# Mutations in an antibody Fv against TonB

The target is the energy transducer TonB from Allochromatium, possibly a single domain of it.

Target sequence: MTALQRAIARHQHYPAGARRHGQTGVATLAFVIESDGRLSQIRLAQSSGHASLDQAALQALARLGRFDPIPKSIGRSRWSLRIPIRFDLK

Starting Fv, numbered sequentially along each chain: VH: QVQLVQSGAEVKKPGSSVKVSCKASGGSFSDYVFSWVRQAPGQGLEWMGGIDPEDGETNYAQKFQGRVTITADESTSTAYMELSSLRSEDTAVYYCARYPKDYSPFQFWGQGTLVTVSS VL: DIVMTQSPDSLAVSLGERATINCKSSQSLLNKEDKLNYVAWYQQKPGQPPKLLIYWGKVLQSGVPDRFSGSGSGTDFTLTISSLQAEDVAVYYCQQHLKKRRTFGQGTKVEIK

Backbone model:
């Protein structure tokens, strides 16, 4: 989880308009890591309350596009995950 | 909840104009861009143009340049599309759509307004 | 303007089977800065406005079942319904949202075989 959170954070950008208007919140994203590491079924699971923040979160995950392949020893072909993306101004 | 409520169906004669309204609720009106899309009976979707209410910037499809005027009124949270010099081929359902700024997909749609042009 | 061409024009698929719709753009929809493909997919049922399904080629709109997926890149894109349900009978449209002047494909009608 920590490595995935860092990978997503590299693609996360605070929308300038949202920053200017003091908008904050947490967008929860849902997705699947396929056995080869591709990210699929990317969607918003819970809104941050602000469309611009929700879109920025989805863009970060979609731009990441893939993560580490699932090791065969785990015995999973797919891994469904939910991850919170926080937008704070402090 | 986001809602886009359009004005009612209209019957028009060739050569006249029609103005369709699209009243938005939910969220700040000027945080969103509005587009108009039409669909003739049995046909596909055709983008006509759009407006950013924050600065009044409009963009029109080339086919409608000179005949379509898109406006917005922040005080009433309403976008408008006026199409002039109507012809029978302008008979269509006219949809408004709302989306966050620039290059976003059309997330929210109005119910559609049937405009019938006949003599 | 960017031309969007869908194939096939109509498609009949048995319940529970895979439906595949293709969309080709006249120029690349890849935004070089964010490396996302700016293609969206809409579903429209008779008498209803279109409903957004997918954007940026692969992101699902809220409330869309996970049997819908988008793939492809550059100029070639695909909408897949992995297991067709009765409520999926509709016309499907692709759209480029790379430019302010949006353009739609001509539509693909999906029916039950």
């Amino acid at each position: 989880m920590t490595a995935l959170q860092r990978a997503i954070a590299r693609h996360q950008h605070y929308p300038a308009g949202a920053r200017r208007h003091g908008q904050t919140g947490v967008a929860t994203l849902a997705f699947v890591i396929e056995s080869d590491g591709r990210l699929s079924q990317i969607r918003l699971a819970q809104s941050s309350g602000h469309a611009s923040l929700d879109q920025a979160a989805l863009q970060a995950l979609a731009r990441l596009g893939r993560f580490d392949p699932i090791p065969k020893s785990i015995g999973r072909s797919r891994w469904s995950l939910r991850i919170p993306i926080r937008f704070d101004l402090k | 909840q986001v809602q886009l409520v359009q004005s009612g169906a209209e019957v028009k004669k060739p050569g006249s104009s029609v103005k369709v309204s699209c009243k938005a609720s939910g969220g700040s009106f000027s945080d969103y861009v509005f587009s108009w899309v039409r669909q003739a009976p049995g046909q596909g979707l055709e983008w006509m143009g759009g407006i950013d209410p924050e600065d009044g910037e409009t963009n029109y499809a080339q086919k409608f340049q000179g005949r379509v005027t898109i406006t917005a009124d922040e005080s009433t949270s309403t976008a408008y599309m006026e199409l002039s010099s109507l012809r029978s081929e302008d008979t269509a359902v006219y949809y408004c759509a709302r989306y966050p700024k620039d290059y976003s997909p059309f997330q929210f749609w109005g119910q559609g307004t049937l405009v019938t042009v006949s003599s | 303007d960017i031309v969007m061409t869908q194939s096939p024009d109509s498609l009949a698929v048995s319940l529970g089977e895979r439906a595949t719709i293709n969309c080709k753009s006249s120029q690349s929809l890849l935004n070089k800065e964010d490396k996302l493909n700016y293609v969206a997919w809409y579903q429209q049922k008779p008498g209803q406005p279109p409903k957004l399904l997918i954007y940026w080629g692969k992101v699902l709109q809220s409330g869309v079942p996970d049997r819908f997926s988008g793939s492809g890149s550059g100029t070639d894109f695909t909408l897949t319904i992995s297991s067709l349900q009765a409520e999926d009978v509709a016309v499907y449209y692709c759209q480029q949202h790379l430019k302010k002047r949006r353009t739609f494909g001509q539509g693909t009608k999906v029916e039950i075989k």

All structures, and all judgments of whether a mutation helps or harms binding, are computed rather than measured.

## Light-chain V59L and L60Y

The V59L/L60Y mutant comes out behind the starting baseline in the prediction. Light-chain V59, in CDR-L2, rests against target I42 and L58, while light-chain L60 touches target R43 and hydrogen-bonds to I42, backbone to backbone. Larger side chains may crowd this pairing, but the mutant has no reliable pose to confirm that.

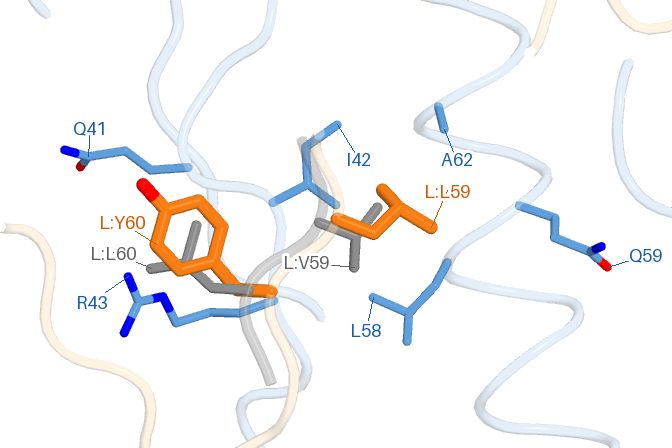
Light-chain V59L and L60Y near target I42, R43 and L58, with old side chains gray, new ones orange and target residues blue. Here and below, any dashes link polar atoms that lie close in one sampled model; a bond that most other predictions lack is treated as absent in the text.

## Light-chain V59A and L60Q

Predicted affinity falls sharply with V59A and L60Q. Alanine offers target I42 and L58 less hydrophobic surface, and glutamine makes the neighboring position polar. Lost packing is a plausible cause, though the mutant's placement is uncertain.

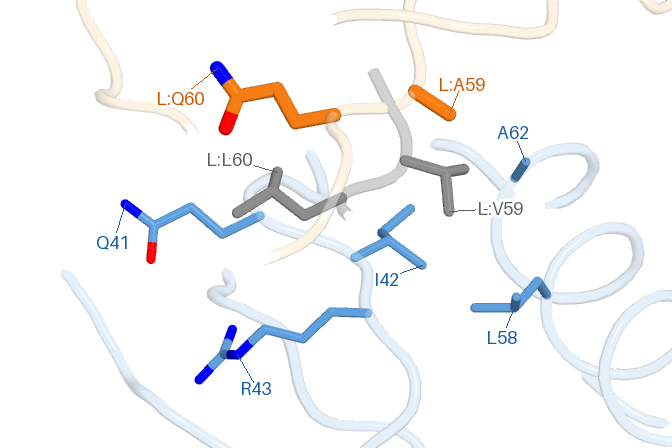
Light-chain V59A and L60Q beside target I42, R43 and L58.

## Light-chain E33L and L60G

The predicted effect of E33L with L60G is strongly negative. Light-chain E33, in CDR-L1, only grazes target R63. Glycine removes the side chain lying against target R43 and may loosen the backbone that pairs with I42. No dependable pose emerges.

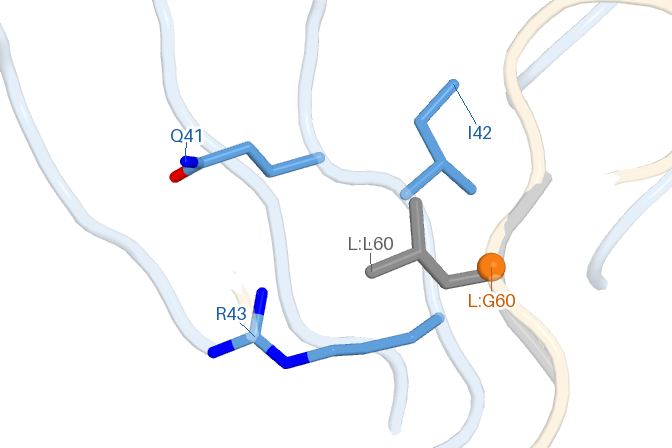
Light-chain L60G with target Q41, I42 and R43.

## Light-chain D34S and L36D

This CDR-L1 mutant comes out far behind in the prediction. In the baseline, light-chain D34 hydrogen-bonds to target Q59, and light-chain L36 covers target A62 and R63. The new contacts are unresolved, but serine may be too short for the bond, and aspartate is a poor substitute for a nonpolar surface.

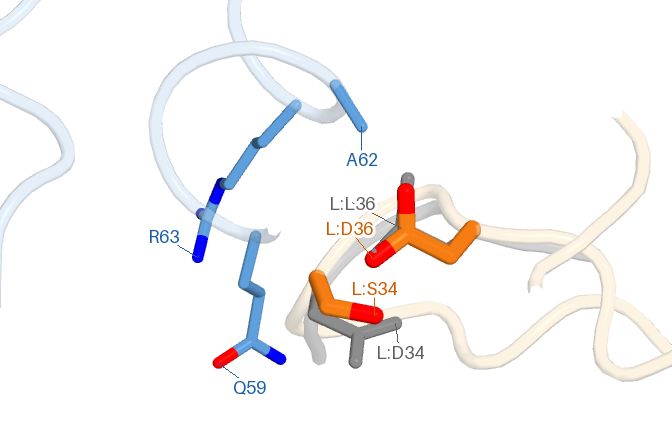
Light-chain D34S and L36D, overlaid on the baseline pose, near target Q59, A62 and R63.

## Light-chain D34K, Y55H, K58R and V59M

With these four mutations, predicted affinity falls steeply. They reverse the charge facing target Q59 and alter a framework residue that brushes target L58. They also replace light-chain K58, which bonds to the backbone of target A62, and the valine beside it. Without a trustworthy pose, their effects cannot be separated.

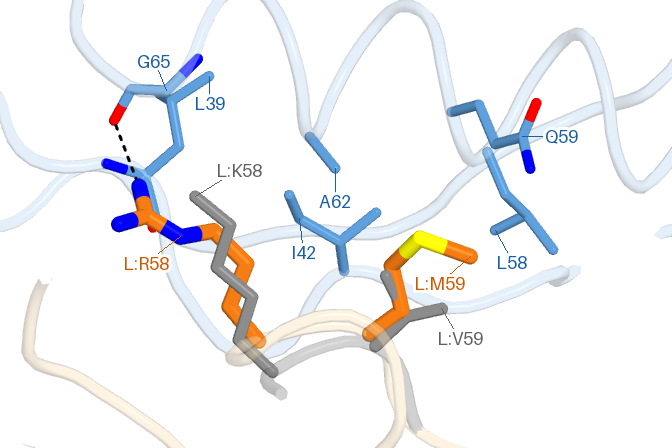
Light-chain K58R and V59M near target I42, L58 and A62.

## Light-chain K58Q and L60D

K58Q with L60D has a large negative predicted effect and leaves the pose uncertain. Glutamine may not reproduce lysine's contact with target A62. Aspartate could in principle pair with target R43, but it gives up leucine's nonpolar packing there.

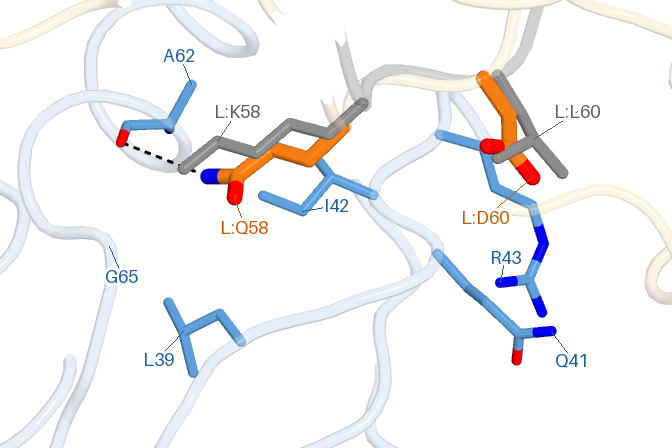
Light-chain K58Q and L60D near target I42, R43 and A62.

## Light-chain K58R and V59L

The prediction puts K58R/V59L far behind the baseline. Both mutations preserve chemical character, which suggests that shape matters around target I42, L58 and A62. No firm pose is available to check this.

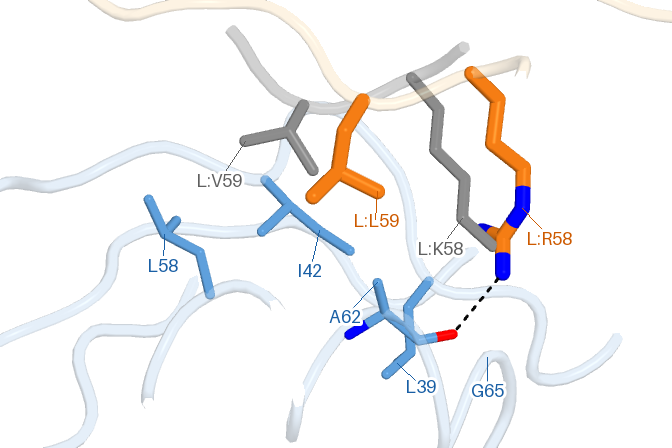
Light-chain K58R and V59L with target I42, L58 and A62.

## Heavy-chain Y32F with light-chain Y55S, V59N and S62A

Predicted affinity falls a long way for this mutant, which cannot be placed reliably. The two tyrosines make only glancing contacts in the baseline. More may be lost by putting polar asparagine against target I42 and L58, or by removing the light-chain S62 hydroxyl that bonds to the backbone of target L44.

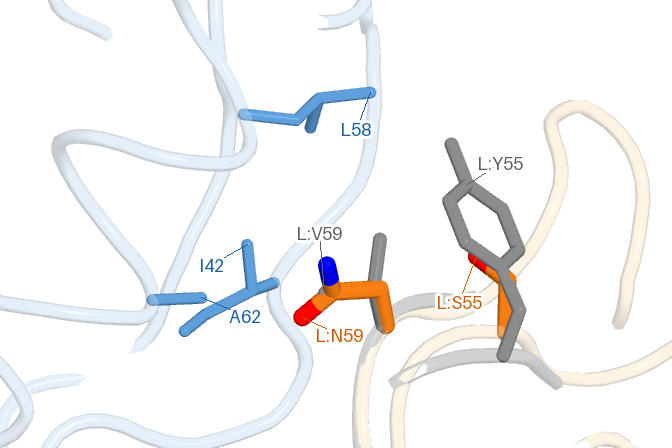
Light-chain Y55S and V59N, overlaid on the baseline pose, near target I42, L58 and A62.

## Heavy-chain Y99R with light-chain K58H

For Y99R with K58H, the predicted effect is negative. Heavy-chain Y99 has no persistent target contact, though it could help shape CDR-H3. Histidine may not reach the backbone of target A62 as lysine does, but the mutant's contacts are uncertain.

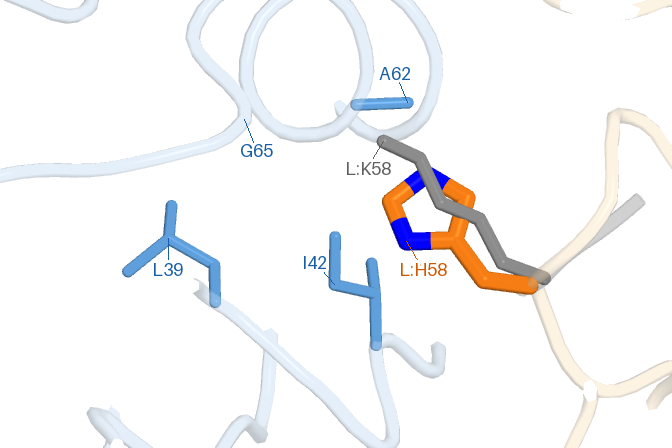
Light-chain K58H among target L39, I42, A62 and G65.

## Heavy-chain P100L with light-chain K58F

Predicted affinity rises sharply with P100L and K58F, and this mutant becomes the baseline. Heavy-chain L100 lies against target A51 and Q55, as proline did. Light-chain F58 gives up the hydrogen bond to target A62 but packs against both A62 and I42, and light-chain W56 gains contact with target Q55.

Better hydrophobic coverage probably outweighs the lost bond, although neither mutation can be credited alone.

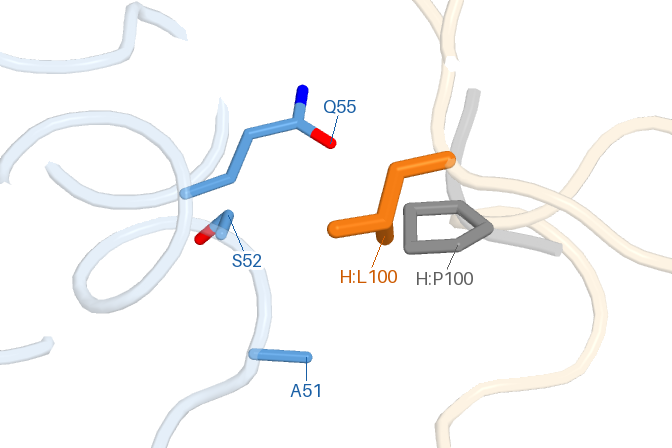
Heavy-chain P100L beside target A51, S52 and Q55.

## Heavy-chain Y103F and S104H

Y103F/S104H comes out ahead in the prediction, and both mutations are carried forward. Heavy-chain position 103 makes no lasting target contact with either residue. At heavy-chain 104, histidine packs against target Q55 in place of serine's hydrogen bond.

Light-chain Y55 now touches and hydrogen-bonds to that glutamine, while light-chain W56 loses contact with it. The gain may come from this rearrangement around target Q55.

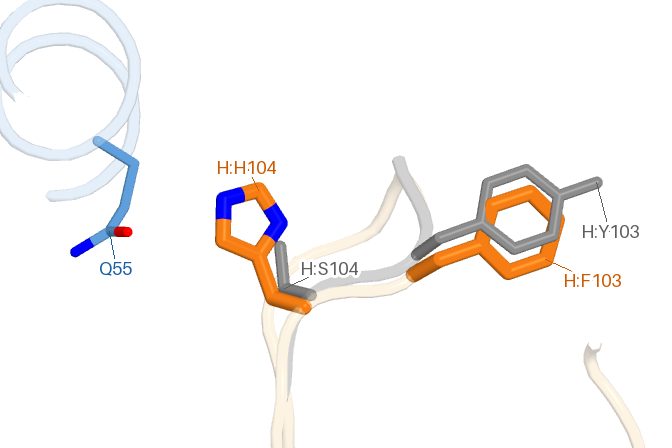
Heavy-chain Y103F and S104H with target Q55.

## Heavy-chain L100V and Q107M with light-chain L36I and Y55G

The predicted effect of this combination is strongly negative. Light-chain I36 still meets target A62 and R63, heavy-chain V100 trades target A51 for S52, and heavy-chain M107 reaches target A51 and Q55. However, glycine removes the tyrosine's packing and bond to target Q55, and light-chain D34 loses its bond to target Q59. These losses seem to outweigh the new contacts, which include a bond from heavy-chain H104 to target Q59.

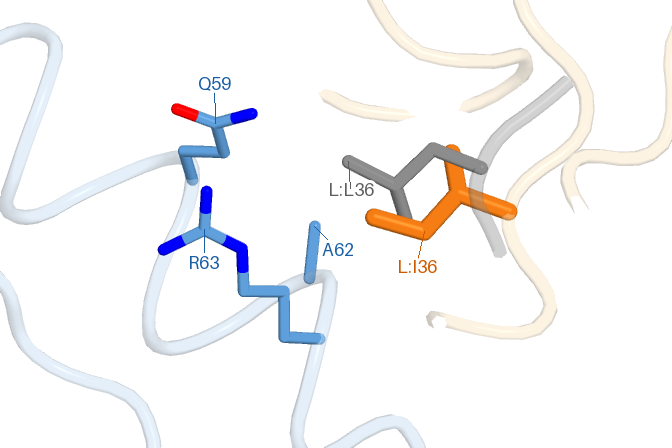
Light-chain L36I beside target Q59, A62 and R63.

## Heavy-chain Q107D with light-chain D34E, F58Y and R101H

Predicted affinity rises, and all four mutations join the baseline. Light-chain E34, one carbon longer than aspartate, keeps the bond to target Q59 and adds a salt bridge and a backbone hydrogen bond with target R63. Light-chain Y58 retains ring packing against target I42 and A62, while its hydroxyl allows a bond to the A62 backbone.

Heavy-chain D107 and light-chain H101 have no stable target contacts, so the new polar bonds are the likelier explanation, though no mutation is tested alone.

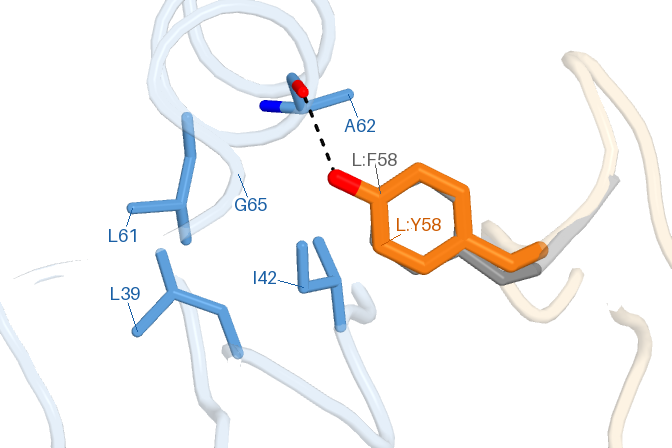
Light-chain F58Y among target L39, I42, L61 and A62.

## Light-chain E34R, L36I, W56R and L60K

This mutant lands far behind in the prediction, with no credible pose. Arginine replaces both the acid paired with target R63 and the tryptophan spanning target Q55, L58 and Q59, while lysine replaces the leucine beside target R43. Charge repulsion and lost aromatic packing could both contribute.

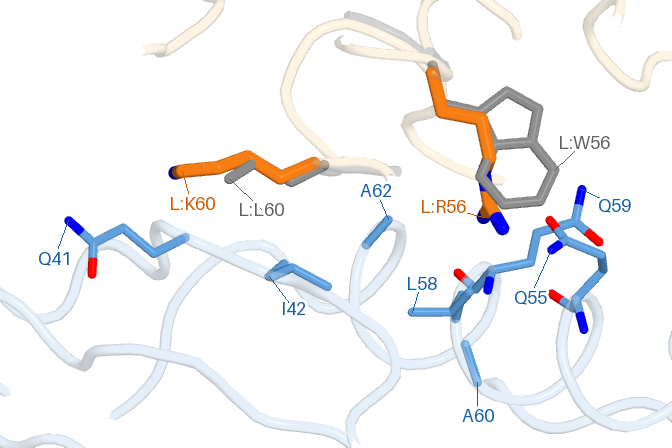
Light-chain W56R and L60K, overlaid on the baseline pose, near target Q41, I42, Q55, L58 and Q59.

## Heavy-chain L100H and H104D with light-chain L36F and Y58A

Here predicted affinity falls steeply, and the Fv shifts on the target. Both mutated heavy-chain residues let go of target Q55, and light-chain E34 loses its hydrogen bonds to target Q59 and R63. Light-chain F36 keeps leucine's partners. Light-chain A58 forms a backbone bond with target I42 but lacks the ring's packing, so the damage appears to be spread across both chains.

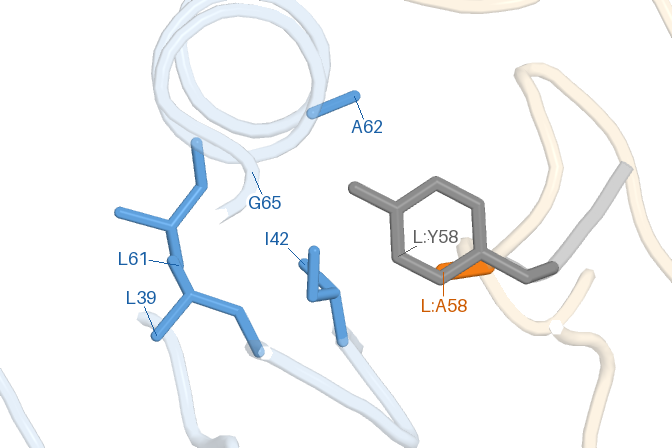
Light-chain Y58A among target L39, I42, L61 and A62.

## Heavy-chain Y32R and L100N

Y32R with L100N has a strongly negative predicted effect. Neither new residue holds a target contact, and heavy-chain H104 and light-chain Y55 stop packing against target Q55. Since heavy-chain Y32 only skims target A51, losing the leucine is probably the larger cost.

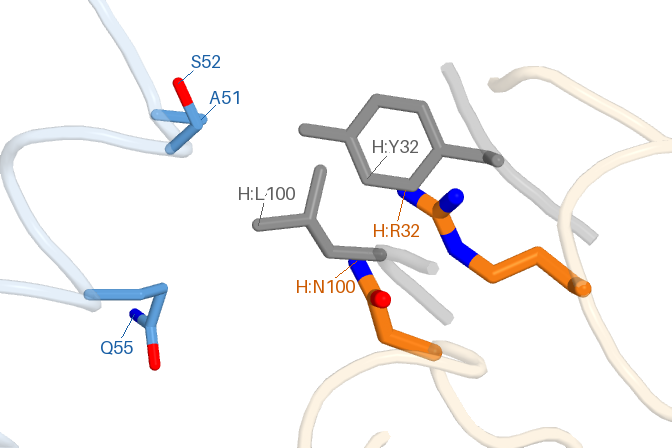
Heavy-chain Y32R and L100N near target A51, S52 and Q55.

## Heavy-chain Y32F and L100G

The Y32F/L100G mutant comes out far behind in the prediction. Glycine has no side chain to cover target A51 and Q55. Light-chain Y55 and W56 also lose packing against target Q55 and L58, respectively, suggesting that the leucine helps seat neighboring residues.

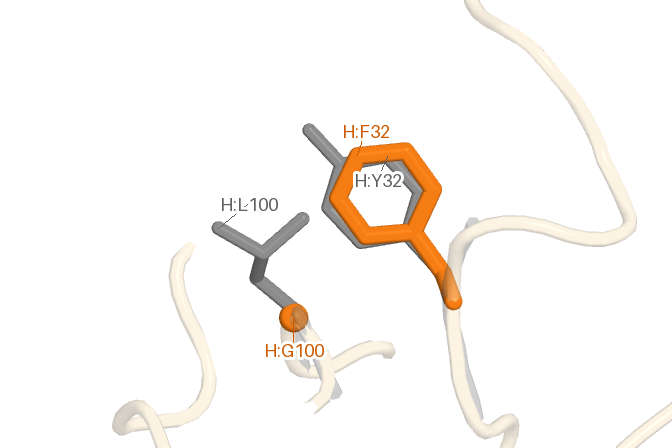
Heavy-chain Y32F and L100G, with the baseline overlaid on the mutant's pose and no target residue near enough to draw.

## Heavy-chain L100P with light-chain E34Y

Predicted affinity falls sharply with L100P and E34Y. The restored proline makes no consistent target contact in this setting. Light-chain Y34 lies against target S52, Q55 and A56, abandoning glutamate's bonds to Q59 and R63. Either loss could explain the result.

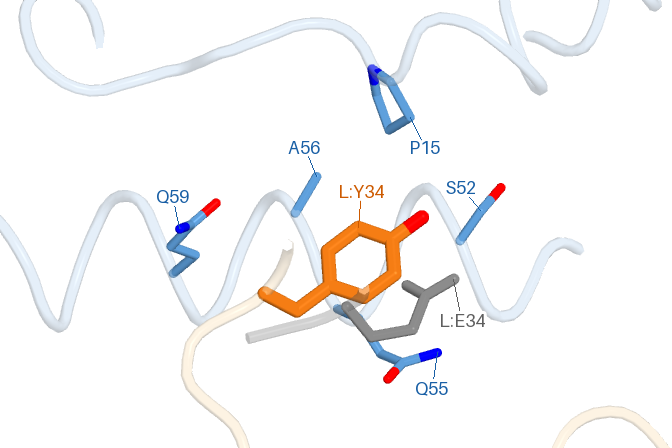
Light-chain E34Y near target S52, Q55, A56 and Q59, with the baseline overlaid on the mutant's pose.

## The final design

The best design carries heavy-chain P100L, Y103F, S104H and Q107D with light-chain D34E, K58Y and R101H. It comes out far ahead of the start in the prediction, and its interface is modelled with confidence.

Final sequence: VH: QVQLVQSGAEVKKPGSSVKVSCKASGGSFSDYVFSWVRQAPGQGLEWMGGIDPEDGETNYAQKFQGRVTITADESTSTAYMELSSLRSEDTAVYYCARYLKDFHPFDFWGQGTLVTVSS VL: DIVMTQSPDSLAVSLGERATINCKSSQSLLNKEEKLNYVAWYQQKPGQPPKLLIYWGYVLQSGVPDRFSGSGSGTDFTLTISSLQAEDVAVYYCQQHLKKHRTFGQGTKVEIK

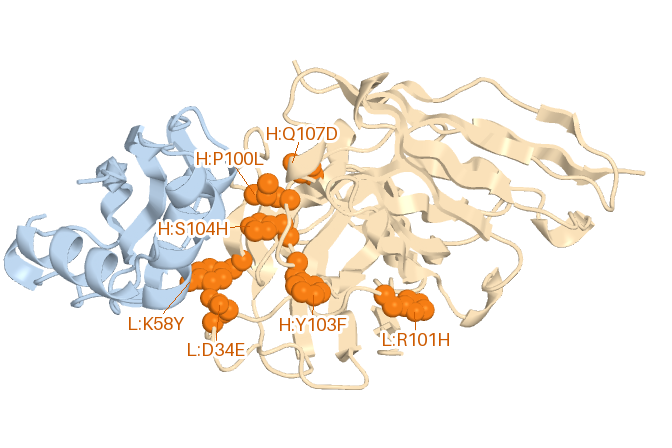
The final complex, with the target pale blue, the Fv pale orange and side chains that differ from the start as orange spheres.

## What TonB wants from a binder

The predictions favor hydrophobic and aromatic coverage of the target's helical surface from A51 to R63. That means leucine at heavy-chain 100, with heavy-chain H104 and light-chain Y55 and W56 gathered around target Q55. Farther along, they favor leucine at light-chain 36 and glutamate at light-chain 34, which reaches both target Q59 and R63.

Near target I42, the preferred arrangement is tyrosine at light-chain 58, combining ring packing with a bond to the backbone of target A62. It is followed by compact light-chain V59 and by L60, whose backbone pairs with target I42.

The predictions disfavor mutants that shrink heavy-chain L100 or make it polar, strip the rings from light-chain 55, 56 or 58, put positive charge at light-chain 34, or replace light-chain V59 or L60. Every mutant combines mutations, so these preferences for single positions remain inferences.